# Antibody Fv variants against the rhodanese domain of dual specificity protein phosphatase 2

This site asks an antibody to cover nonpolar helix surface while also satisfying nearby backbone groups and side chains of both charges. Burying a polar group costs energy unless a partner replaces the water it loses. The target was the rhodanese domain of human dual specificity protein phosphatase 2.

Target sequence: EAERTLLLDCRPFLAFCRRHVRAARPVPWNALLRRRARGPPAAVLACLLPDRALRTRLVRGELARAVVLDEGSASVAELRPDSPAHVLLAALLHETRAGPTAVYFLRGGFDGFQGCCPDLCS

Starting Fv: VH: QVQLVQSGAEVKKPGASVKVSCKASGYTFTYSLMHWVRQAPGQGLEWVGWISWRDGETFYAQKFRGRVTMTRDTSISTAYMELSRLRSDDTAVYYCARNDDVPYDDALAYWGRGTLVTVSS VL: QAVLTQPPSVSGAPGQRVTISCTGSSSKNGLYLGVHWYQQLPGTAPKLLIYGDNERPSGVPDRFSGSKSGTSASLAITGLQAEDEADYYCQSFDLSGKVYVFGGGTQLTVL

Folding the sequences together gives this model.
């Protein structure tokens, strides 16, 4: 049940390496990927989530939840359309819309999470 | 327990303004948003907008932009919604509602009892 | 324009199962996040019943359940009781328009 949740960290990789939520996966995001992340949703998802086995589980609806976080946005409404969190959320919603997987955004991002739950960070 | 206590009913004339308050008791997560949702008599729920508890940033539904102003005073744990240039179709119960403490959940877990605003000539 | 469509009313006898649909949760016109459901008893504020399509808050009986199939979300109530007579609203967030959207509401009558 707990392993049916995919937690995706859209912060810069160096920030992820300094400290992150335990079991979170870093999402690659750089200038080259920004250019390529403008294609069809499946291609965008493949760029941002390169682990093919994980992507297959996600698309097949084998995960209960996918949760996206950034540094500290309080709401999905604050996300710029070109931000990595927005782009990832849009791709996830499109690719999981036929199945049961729920897509969430973590309010307050990593900043909020480490403030309330520091023992769940590494 | 989180409780949202709203100000009392208001009767206003067209063209006036109304300011409804919502006092939060109990724990407030720094990244909480306070939403305002209204319900006209016999009608459904309509989202008005939100205000960020942390920094006072606001986002309003397009229908209300230019007429609604949301503020908050963290020292007394109170959020406010002001609606100006009232019309008869603004008659509704105005609810404040807040996300719960589950940080990945965007649902409105806590609701005030509502404030009836009646706009009549 | 983001729209969540619900039937205006449903009814059932005690002990039966009813479902309430919410269409537009994955519609072409918007990219909706998870669907939440609220129960509104007469004269009271709405109460969160289901969040994230199918999660039940503490204190909500397991005879209430949510699901998503294709472009629709559903609330199911089994073992229908007289106290379930209320209005039910679905709600989601439209990512493309950045707006919170409520369905029009469904009046449940227990016969």
């Amino acid at each position: 049940e707990a392993e049916r949740t995919l937690l995706l960290d859209c912060r810069p990789f160096l920030a992820f390496c300094r400290r992150h939520v335990r079991a979170a996966r870093p999402v690659p995001w750089n200038a080259l990927l920004r250019r390529r992340a403008r294609g069809p949703p499946a291609a965008v998802l493949a760029c941002l989530l390169p682990d093919r086995a994980l992507r297959t589980r996600l698309v097949r609806g084998e995960l209960a939840r996918a949760v996206v976080l950034d540094e500290g946005s309080a709401s999905v409404a604050e996300l710029r359309p070109d931000s990595p969190a927005h782009v990832l959320l849009a791709a996830l919603l499109h690719e999981t819309r036929a199945g049961p997987t729920a897509v969430y955004f973590l309010r307050g991002g990593f900043d909020g999470f480490q403030g309330c739950c520091p023992d769940l960070c590494s | 327990q989180v409780q949202l206590v709203q100000s009392g009913a208001e009767v206003k004339k067209p063209g006036a303004s109304v300011k409804v308050s919502c006092k939060a008791s109990g724990y407030t997560f720094t990244y909480s948003l306070m939403h305002w949702v209204r319900q006209a008599p016999g009608q459904g729920l309509e989202w008005v907008g939100w205000i960020s508890w942390r920094d006072g940033e606001t986002f309003y539904a397009q229908k209300f932009r230019g007429r609604v102003t949301m503020t908050r005073d963290t020292s007394i744990s109170t959020a406010y919604m002001e609606l100006s240039r009232l019309r008869s179709d603004d008659t509704a119960v105005y609810y404040c509602a807040r996300n719960d403490d589950v940080p990945y959940d965007d649902a409105l877990a806590y609701w005030g009892r509502g404030t009836l605003v009646t706009v009549s000539s | 324009q983001a729209v969540l469509t619900q039937p205006p009313s449903v009814s059932g006898a005690p002990g039966q199962r009813v479902t309430i649909s919410c269409t537009g949760s994955s519609s072409k016109n918007g990219l909706y996040l998870g669907v939440h459901w609220y129960q509104q008893l007469p004269g009271t504020a709405p109460k969160l019943l289901i969040y994230g399509d199918n999660e039940r808050p503490s204190g909500v009986p397991d005879r209430f359940s949510g699901s998503k199939s294709g472009t629709s979300a559903s609330l199911a109530i089994t073992g229908l009781q007289a106290e379930d007579e209320a209005d039910y609203y679905c709600q989601s967030f439209d990512l493309s328009g950045k707006v919170y959207v409520f369905g029009g509401g469904t009046q449940l009558t227990v016969l």

All structures and binding outcomes described here were predicted by a model, and none was measured. Numbering is sequential along each chain. Binder residues carry VH or VL, and residues without a chain label belong to the target. Each round was built on and compared with the baseline, the best design up to that point.

## VH CDR3 and VL CDR1 along the target strand

Round 1 made the change VH N99V, at an asparagine that rested against R107. Computed binding held level, and the baseline stayed. Valine lay against R107 too, suggesting that one neutral side chain served about as well as the other.

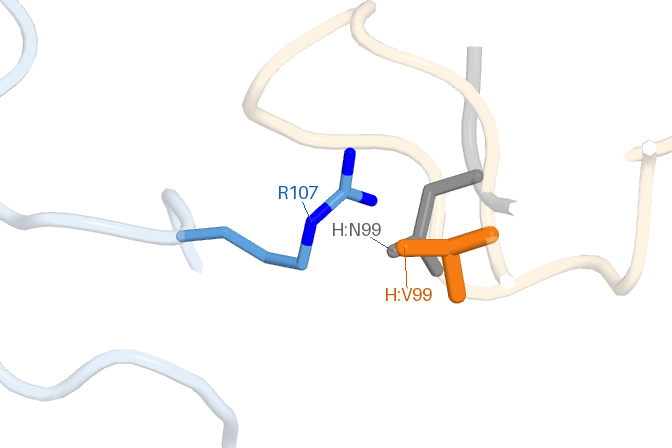
VH N99V beside R107, with the old side chain in gray, the new one in orange and the target in blue. Throughout, dashed lines are the polar contacts of just the one model drawn; a bond that most other predictions lack is treated as absent in the text.

Round 2 paired VH N99D + VL G34H. The asparagine sat against R107, while the glycine only grazed V103. Computed binding went up, and both changes entered the baseline. The aspartate formed a salt bridge with R107, and the histidine hydrogen-bonded to the V103 backbone while leaning on target Y104. Charge pairing and a satisfied strand edge were both plausible causes, which this round could not separate.

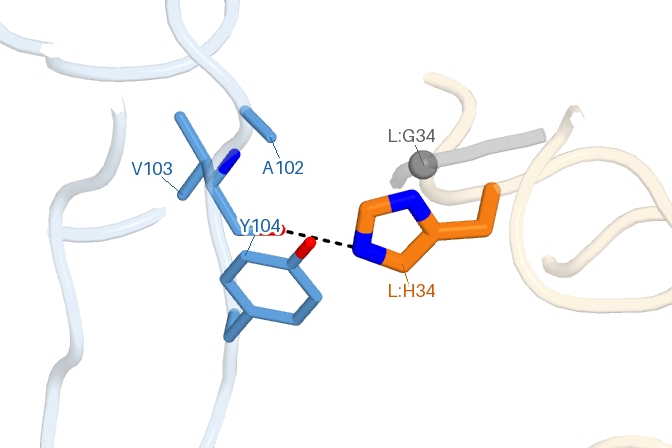
VL G34H with target A102, V103 and Y104.

Round 3 combined VH Y104V + VL L31F + VL H34P. The tyrosine had touched target V67, Y104 and L106, the leucine A90, L93 and H94, and the histidine target V103 and Y104. Computed binding probably went down, so nothing was kept. Phenylalanine retained the helix contacts, but valine fell short of V67, and proline, which has no donor, lost the bond to V103. Either loss may have contributed.

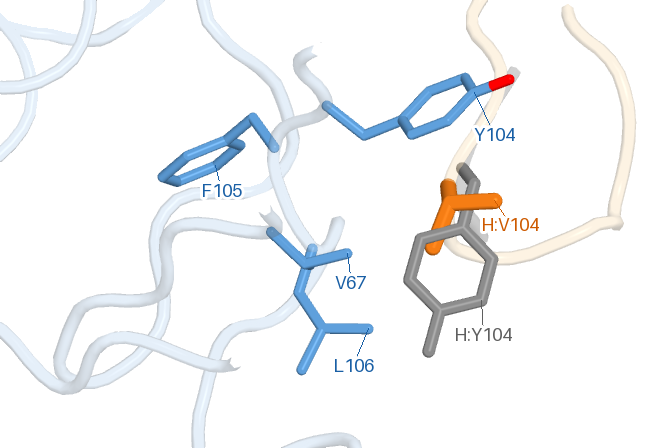
VH Y104V with target V67, Y104, F105 and L106.

In round 4, VH Y104P + VL D53N + VL L95I replaced that same tyrosine, an aspartate with no lasting contact, and a leucine lying on H86, L89, A90 and L93. Computed binding likely fell, and the baseline stood. Proline touched only target Y104. Isoleucine traded A90 for V76 and bonded to H86 through its backbone. Reduced cover of the strand was one possible cost.

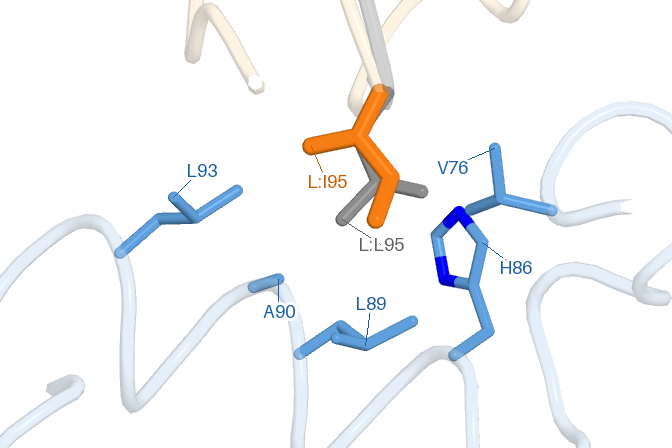
VL L95I among V76, H86, L89, A90 and L93.

Round 5 tried VH D100E, lengthening an aspartate that brushed R107. Computed binding was essentially unchanged, and the aspartate stayed. The glutamate bonded to R107 through its backbone, so the longer side chain apparently added little.

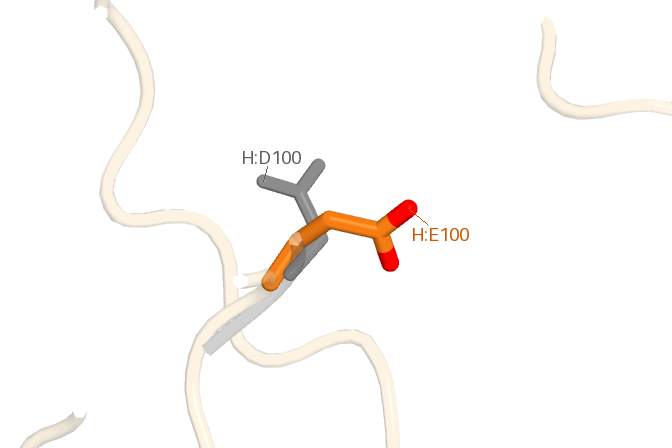
VH D100E, with no target residue near enough to draw.

## The short helix and its flanking loops

Round 6 introduced VL K98R, where lysine hydrogen-bonded to the backbone of A77 and L79. Computed binding rose, and arginine joined the baseline. It kept both bonds and also lay against P81, while the VL L95 backbone gained a bond to H86. The broad, flat guanidinium group probably suited a loop offering both carbonyls and a proline ring.

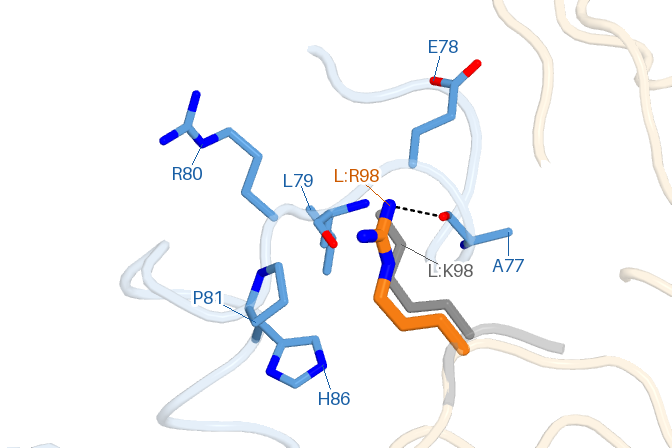
VL K98R beside A77, L79, P81 and H86.

Round 7 brought together VH D101P + VL Y32F + VL F93Y. The old residues had, respectively, skimmed R107, skimmed L93 and rested on V76 and A77. Computed binding went up slightly, and all three were carried forward. Proline settled against R107, the aromatics kept their contacts, and VH Y104 drew away from target Y104 and L106. Proline may have stiffened its loop, though no change was isolated.

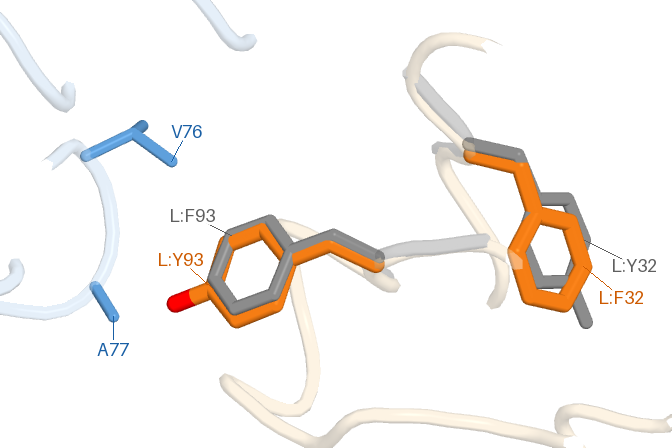
VL F93Y + VL Y32F with V76 and A77.

Round 8 tested VH R54K at an arginine salt-bridged to E78. With computed binding about the same, the change was dropped. Lysine bonded to the G72 backbone instead, and VH S52 picked up E78, perhaps offsetting the lost bridge.

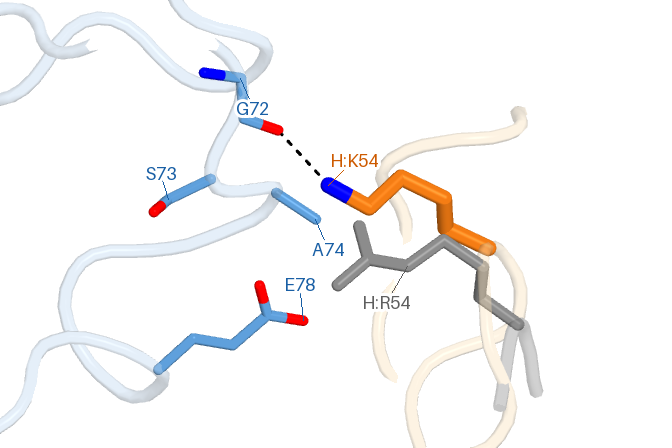
VH R54K near G72, S73, A74 and E78.

## The CDR1 and CDR3 loops of both chains

Round 9, VH Y31F, removed the hydroxyl from a ring touching A74 and G108. Computed binding hardly moved, and tyrosine remained. Phenylalanine kept both contacts and added a backbone bond to R107, so the hydroxyl seemed dispensable.

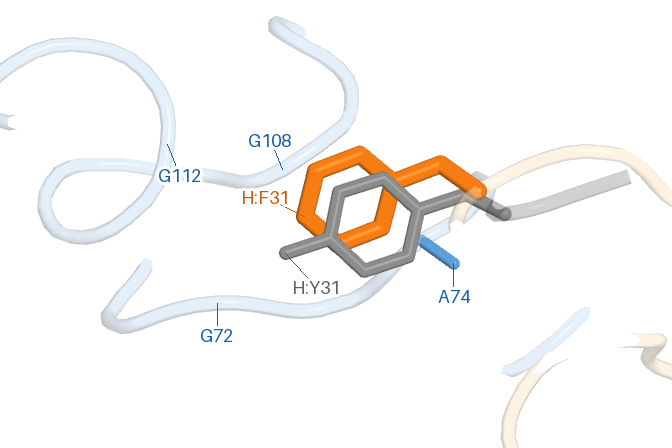
VH Y31F with G72, A74, G108 and G112.

Round 10 applied VH D106T + VL H34M + VL R98K. The aspartate had grazed R107, the histidine had engaged target V103 and Y104, and the arginine A77, L79 and P81. Computed binding came out level, leaving the baseline in place. Threonine brushed V76, methionine lost the V103 bond, and lysine lost P81. New contacts elsewhere, including VH L33 on E78, may have compensated, but the contacts did not clearly explain the tie.

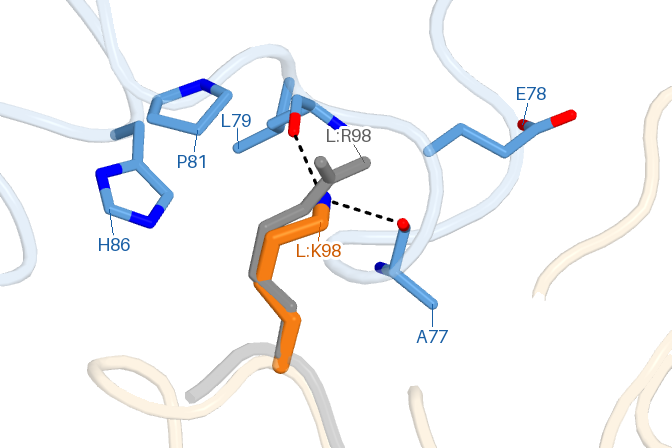
VL R98K with A77, L79 and P81.

Round 11 made VH S32N, at a serine with no stable target contact. Computed binding was steady, and serine was retained. Asparagine found no partner either, which probably explained the indifference.

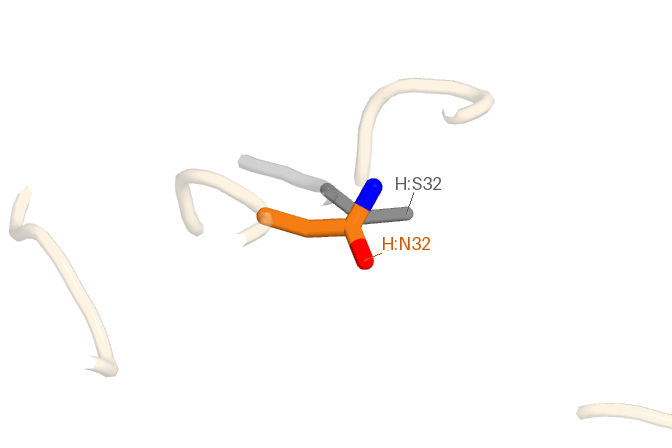
VH S32N, with no target residue within drawing range.

Round 12 used VH P103Y + VL H34N + VL R98K. The proline had no regular partner, whereas the histidine held the strand and the arginine held A77, L79 and P81. Computed binding went down, and the set was discarded. Tyrosine just reached R107, asparagine preserved the strand contacts, and lysine again lost P81. VH P101 and VH D105 also let go of R107. Similar losses had been tolerated in round 10, so the cause remained uncertain.

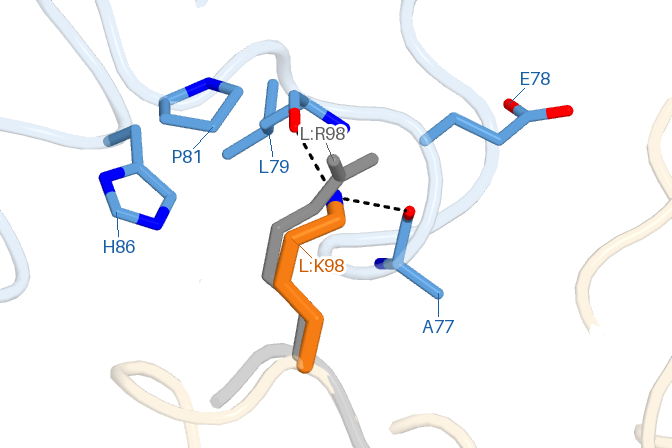
VL R98K near A77, E78, L79, P81 and H86.

Round 13 combined VH P103Y + VH Y104P + VL V35I, at positions that by then had no persistent target contact. Computed binding edged up, making this the baseline. Tyrosine grazed R107, proline grazed F105 and R107, and isoleucine stayed off the target. Such light contacts explained little, and loop shape may have mattered more. Unlike in round 4, the replaced tyrosine had no steady packing to lose.

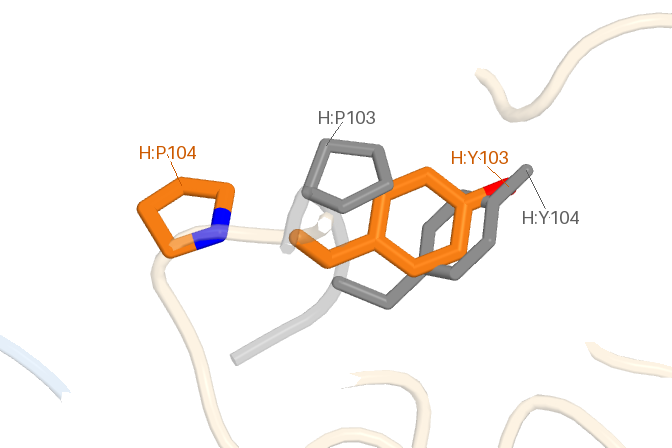
VH Y104P + VH P103Y, with the old binder laid onto the new pose and no target residue close enough to draw.

## The surface around V76 and A77

Round 14 paired VH W50Y + VL R98D. Tryptophan had covered A77, and arginine had bonded to the L79 backbone and touched P81. Computed binding dropped sharply, and neither change was kept. Tyrosine still met A77 and bonded to its backbone, while aspartate turned to H86. A carboxylate cannot donate to a carbonyl and might be repelled by nearby E78, although the smaller aromatic ring could also have been costly.

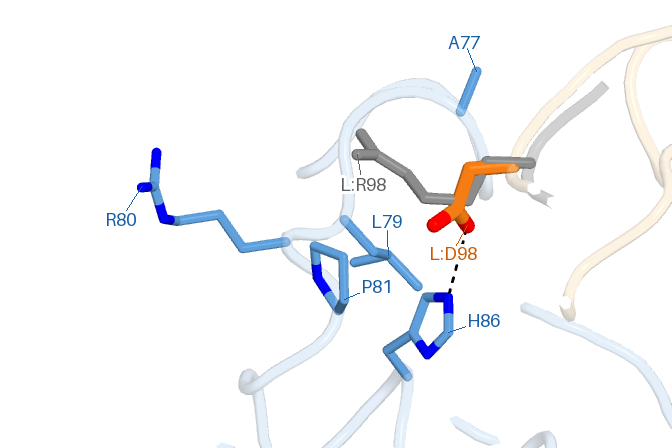
VL R98D with A77, L79, R80, P81 and H86.

Round 15 tried VH L33I + VH P101D + VL H34A. Leucine had lain on S75 and E78, proline had brushed R107, and histidine had held target V103 and Y104. Computed binding went far down, so the baseline stood. Isoleucine kept only S75, aspartate still brushed R107, and alanine lost the strand altogether. That vacancy was a likely contributor, possibly alongside the lost E78 contact.

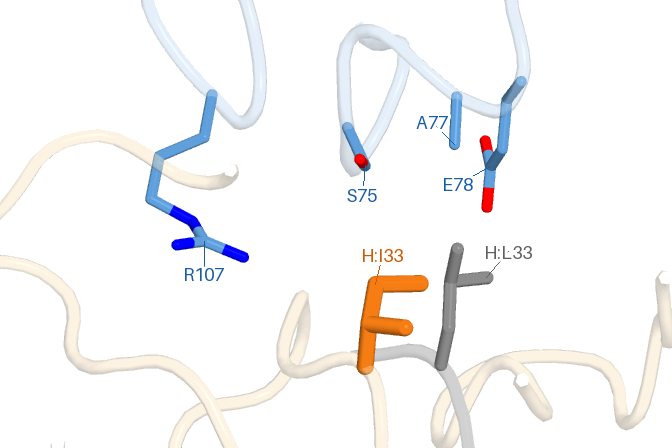
VH L33I with S75, A77, E78 and R107.

In round 16, VH T30R + VH V102E + VL Y93F replaced two residues lacking steady contacts and a tyrosine on V76 and A77. Computed binding declined, and the changes were set aside. Arginine skimmed D111, glutamate found no partner, and phenylalanine kept the tyrosine's contacts. VH D55 came close to the like-charged E78, a possible penalty, but the contacts gave no firm explanation.

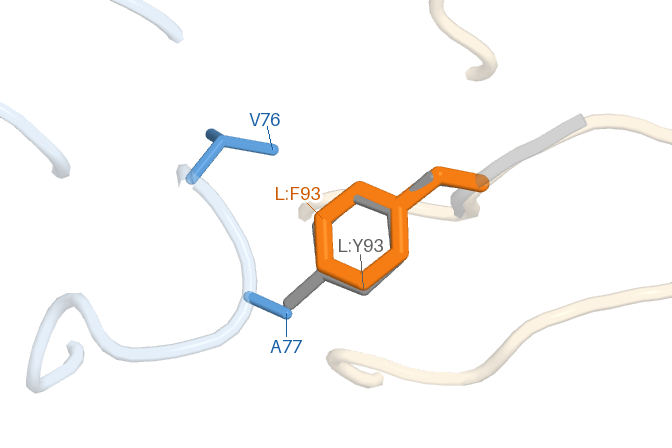
VL Y93F beside V76 and A77.

Round 17 made VH F29Y + VH D106T + VL Y100F. The phenylalanine had no stable contact, the aspartate lightly touched S75, V76 and R107, and the tyrosine rested on A77. Computed binding showed no real shift, and the baseline was retained. The new tyrosine stayed unengaged, threonine grazed V76, and the new phenylalanine kept A77. Fresh bonds from VH D105 to S75 and V76 may have balanced packing lost by VH L33 and VL L33.

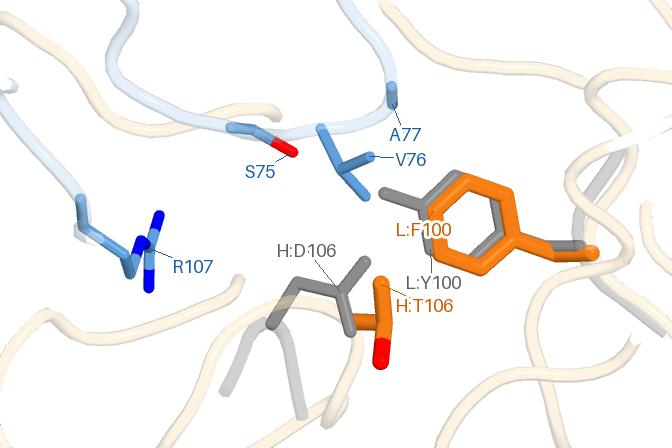
VH D106T + VL Y100F with S75, V76, A77 and R107.

## VL CDR1 between helix and strand

Round 18 combined VH D105M + VL L33F + VL H34Y. The aspartate's backbone had bonded to R107, the leucine had spanned V76 and L93, and the histidine had engaged the strand. Computed binding fell steeply, and all three were rejected. Methionine left R107 for target Y104, and phenylalanine exchanged V76 for L89. Tyrosine kept the V103 bond but lay on V103 instead of target Y104. Three bulkier residues may have crowded the interface, since VL L31 and VL L95 also lost helix contacts.

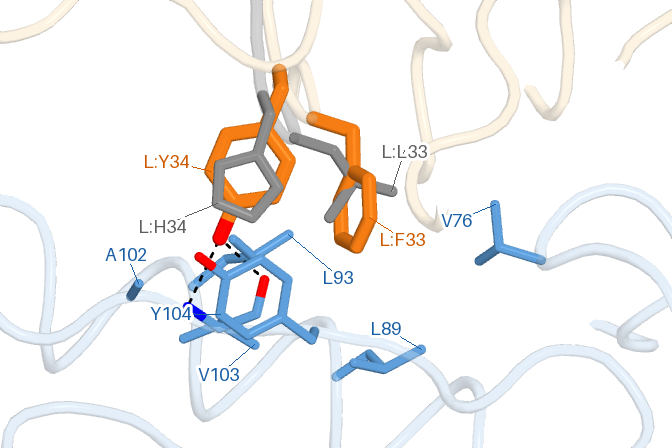
VL H34Y + VL L33F with target V76, L89, L93, V103 and Y104.

Round 19 tested VL H34M alone, replacing the histidine that bonded to V103 and leaned on target Y104. Computed binding went down, and histidine stayed. Methionine preserved the packing without the hydrogen bond, suggesting that the bond was useful. In round 10, the accompanying changes or the different baseline may have masked that cost.

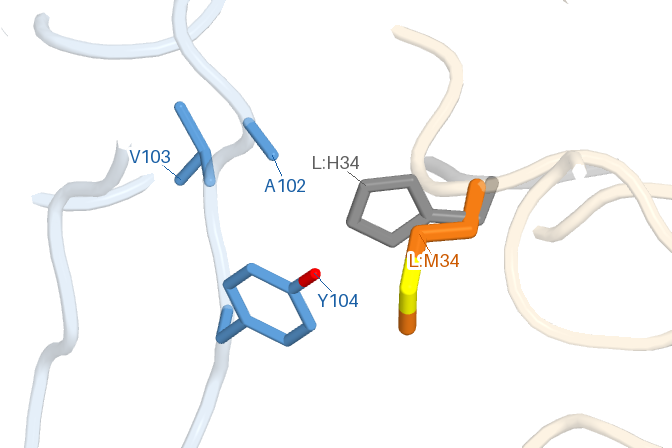
VL H34M with target A102, V103 and Y104.

## The whole interface

The best design came from round 13, with computed binding far above the start and a confidently predicted interface. It carried VH N99D + VH D101P + VH P103Y + VH Y104P and VL Y32F + VL G34H + VL V35I + VL F93Y + VL K98R.

Final Fv: VH: QVQLVQSGAEVKKPGASVKVSCKASGYTFTYSLMHWVRQAPGQGLEWVGWISWRDGETFYAQKFRGRVTMTRDTSISTAYMELSRLRSDDTAVYYCARDDPVYPDDALAYWGRGTLVTVSS VL: QAVLTQPPSVSGAPGQRVTISCTGSSSKNGLFLHIHWYQQLPGTAPKLLIYGDNERPSGVPDRFSGSKSGTSASLAITGLQAEDEADYYCQSYDLSGRVYVFGGGTQLTVL

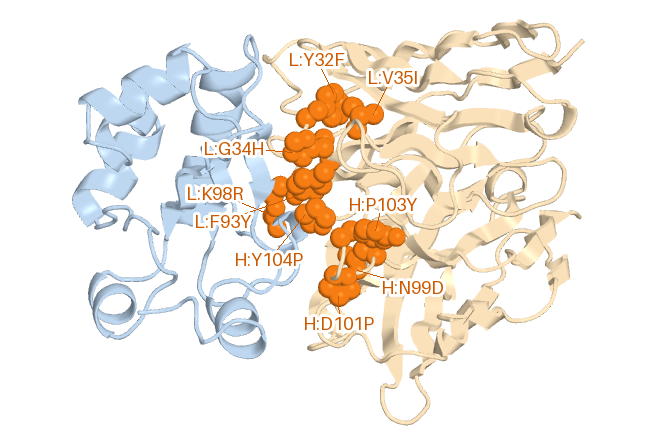
The final complex, with the target in pale blue, the binder in pale orange and side chains that differ from the start as orange spheres.

The predictions favored three polar anchors. Arginine at VL 98 bonded to the L79 backbone and covered P81, and histidine at VL 34 bonded to the V103 backbone and covered target Y104. Single changes supported both. Aspartate at VH 99 paired with R107, though its benefit was never isolated.

Around these anchors, the favored design placed leucines at VL 31, VL 33 and VL 95 against the helix bearing L93, and aromatic rings at VH 50, VL 93 and VL 100 against A77. VH L33 covered S75 and E78.

The predictions argued against methionine at VL 34. On the less direct evidence of combined changes, they also disfavored alanine or probably proline there, an acid at VL 98, and extra bulk at VL 33, VL 34 and VH 105 together.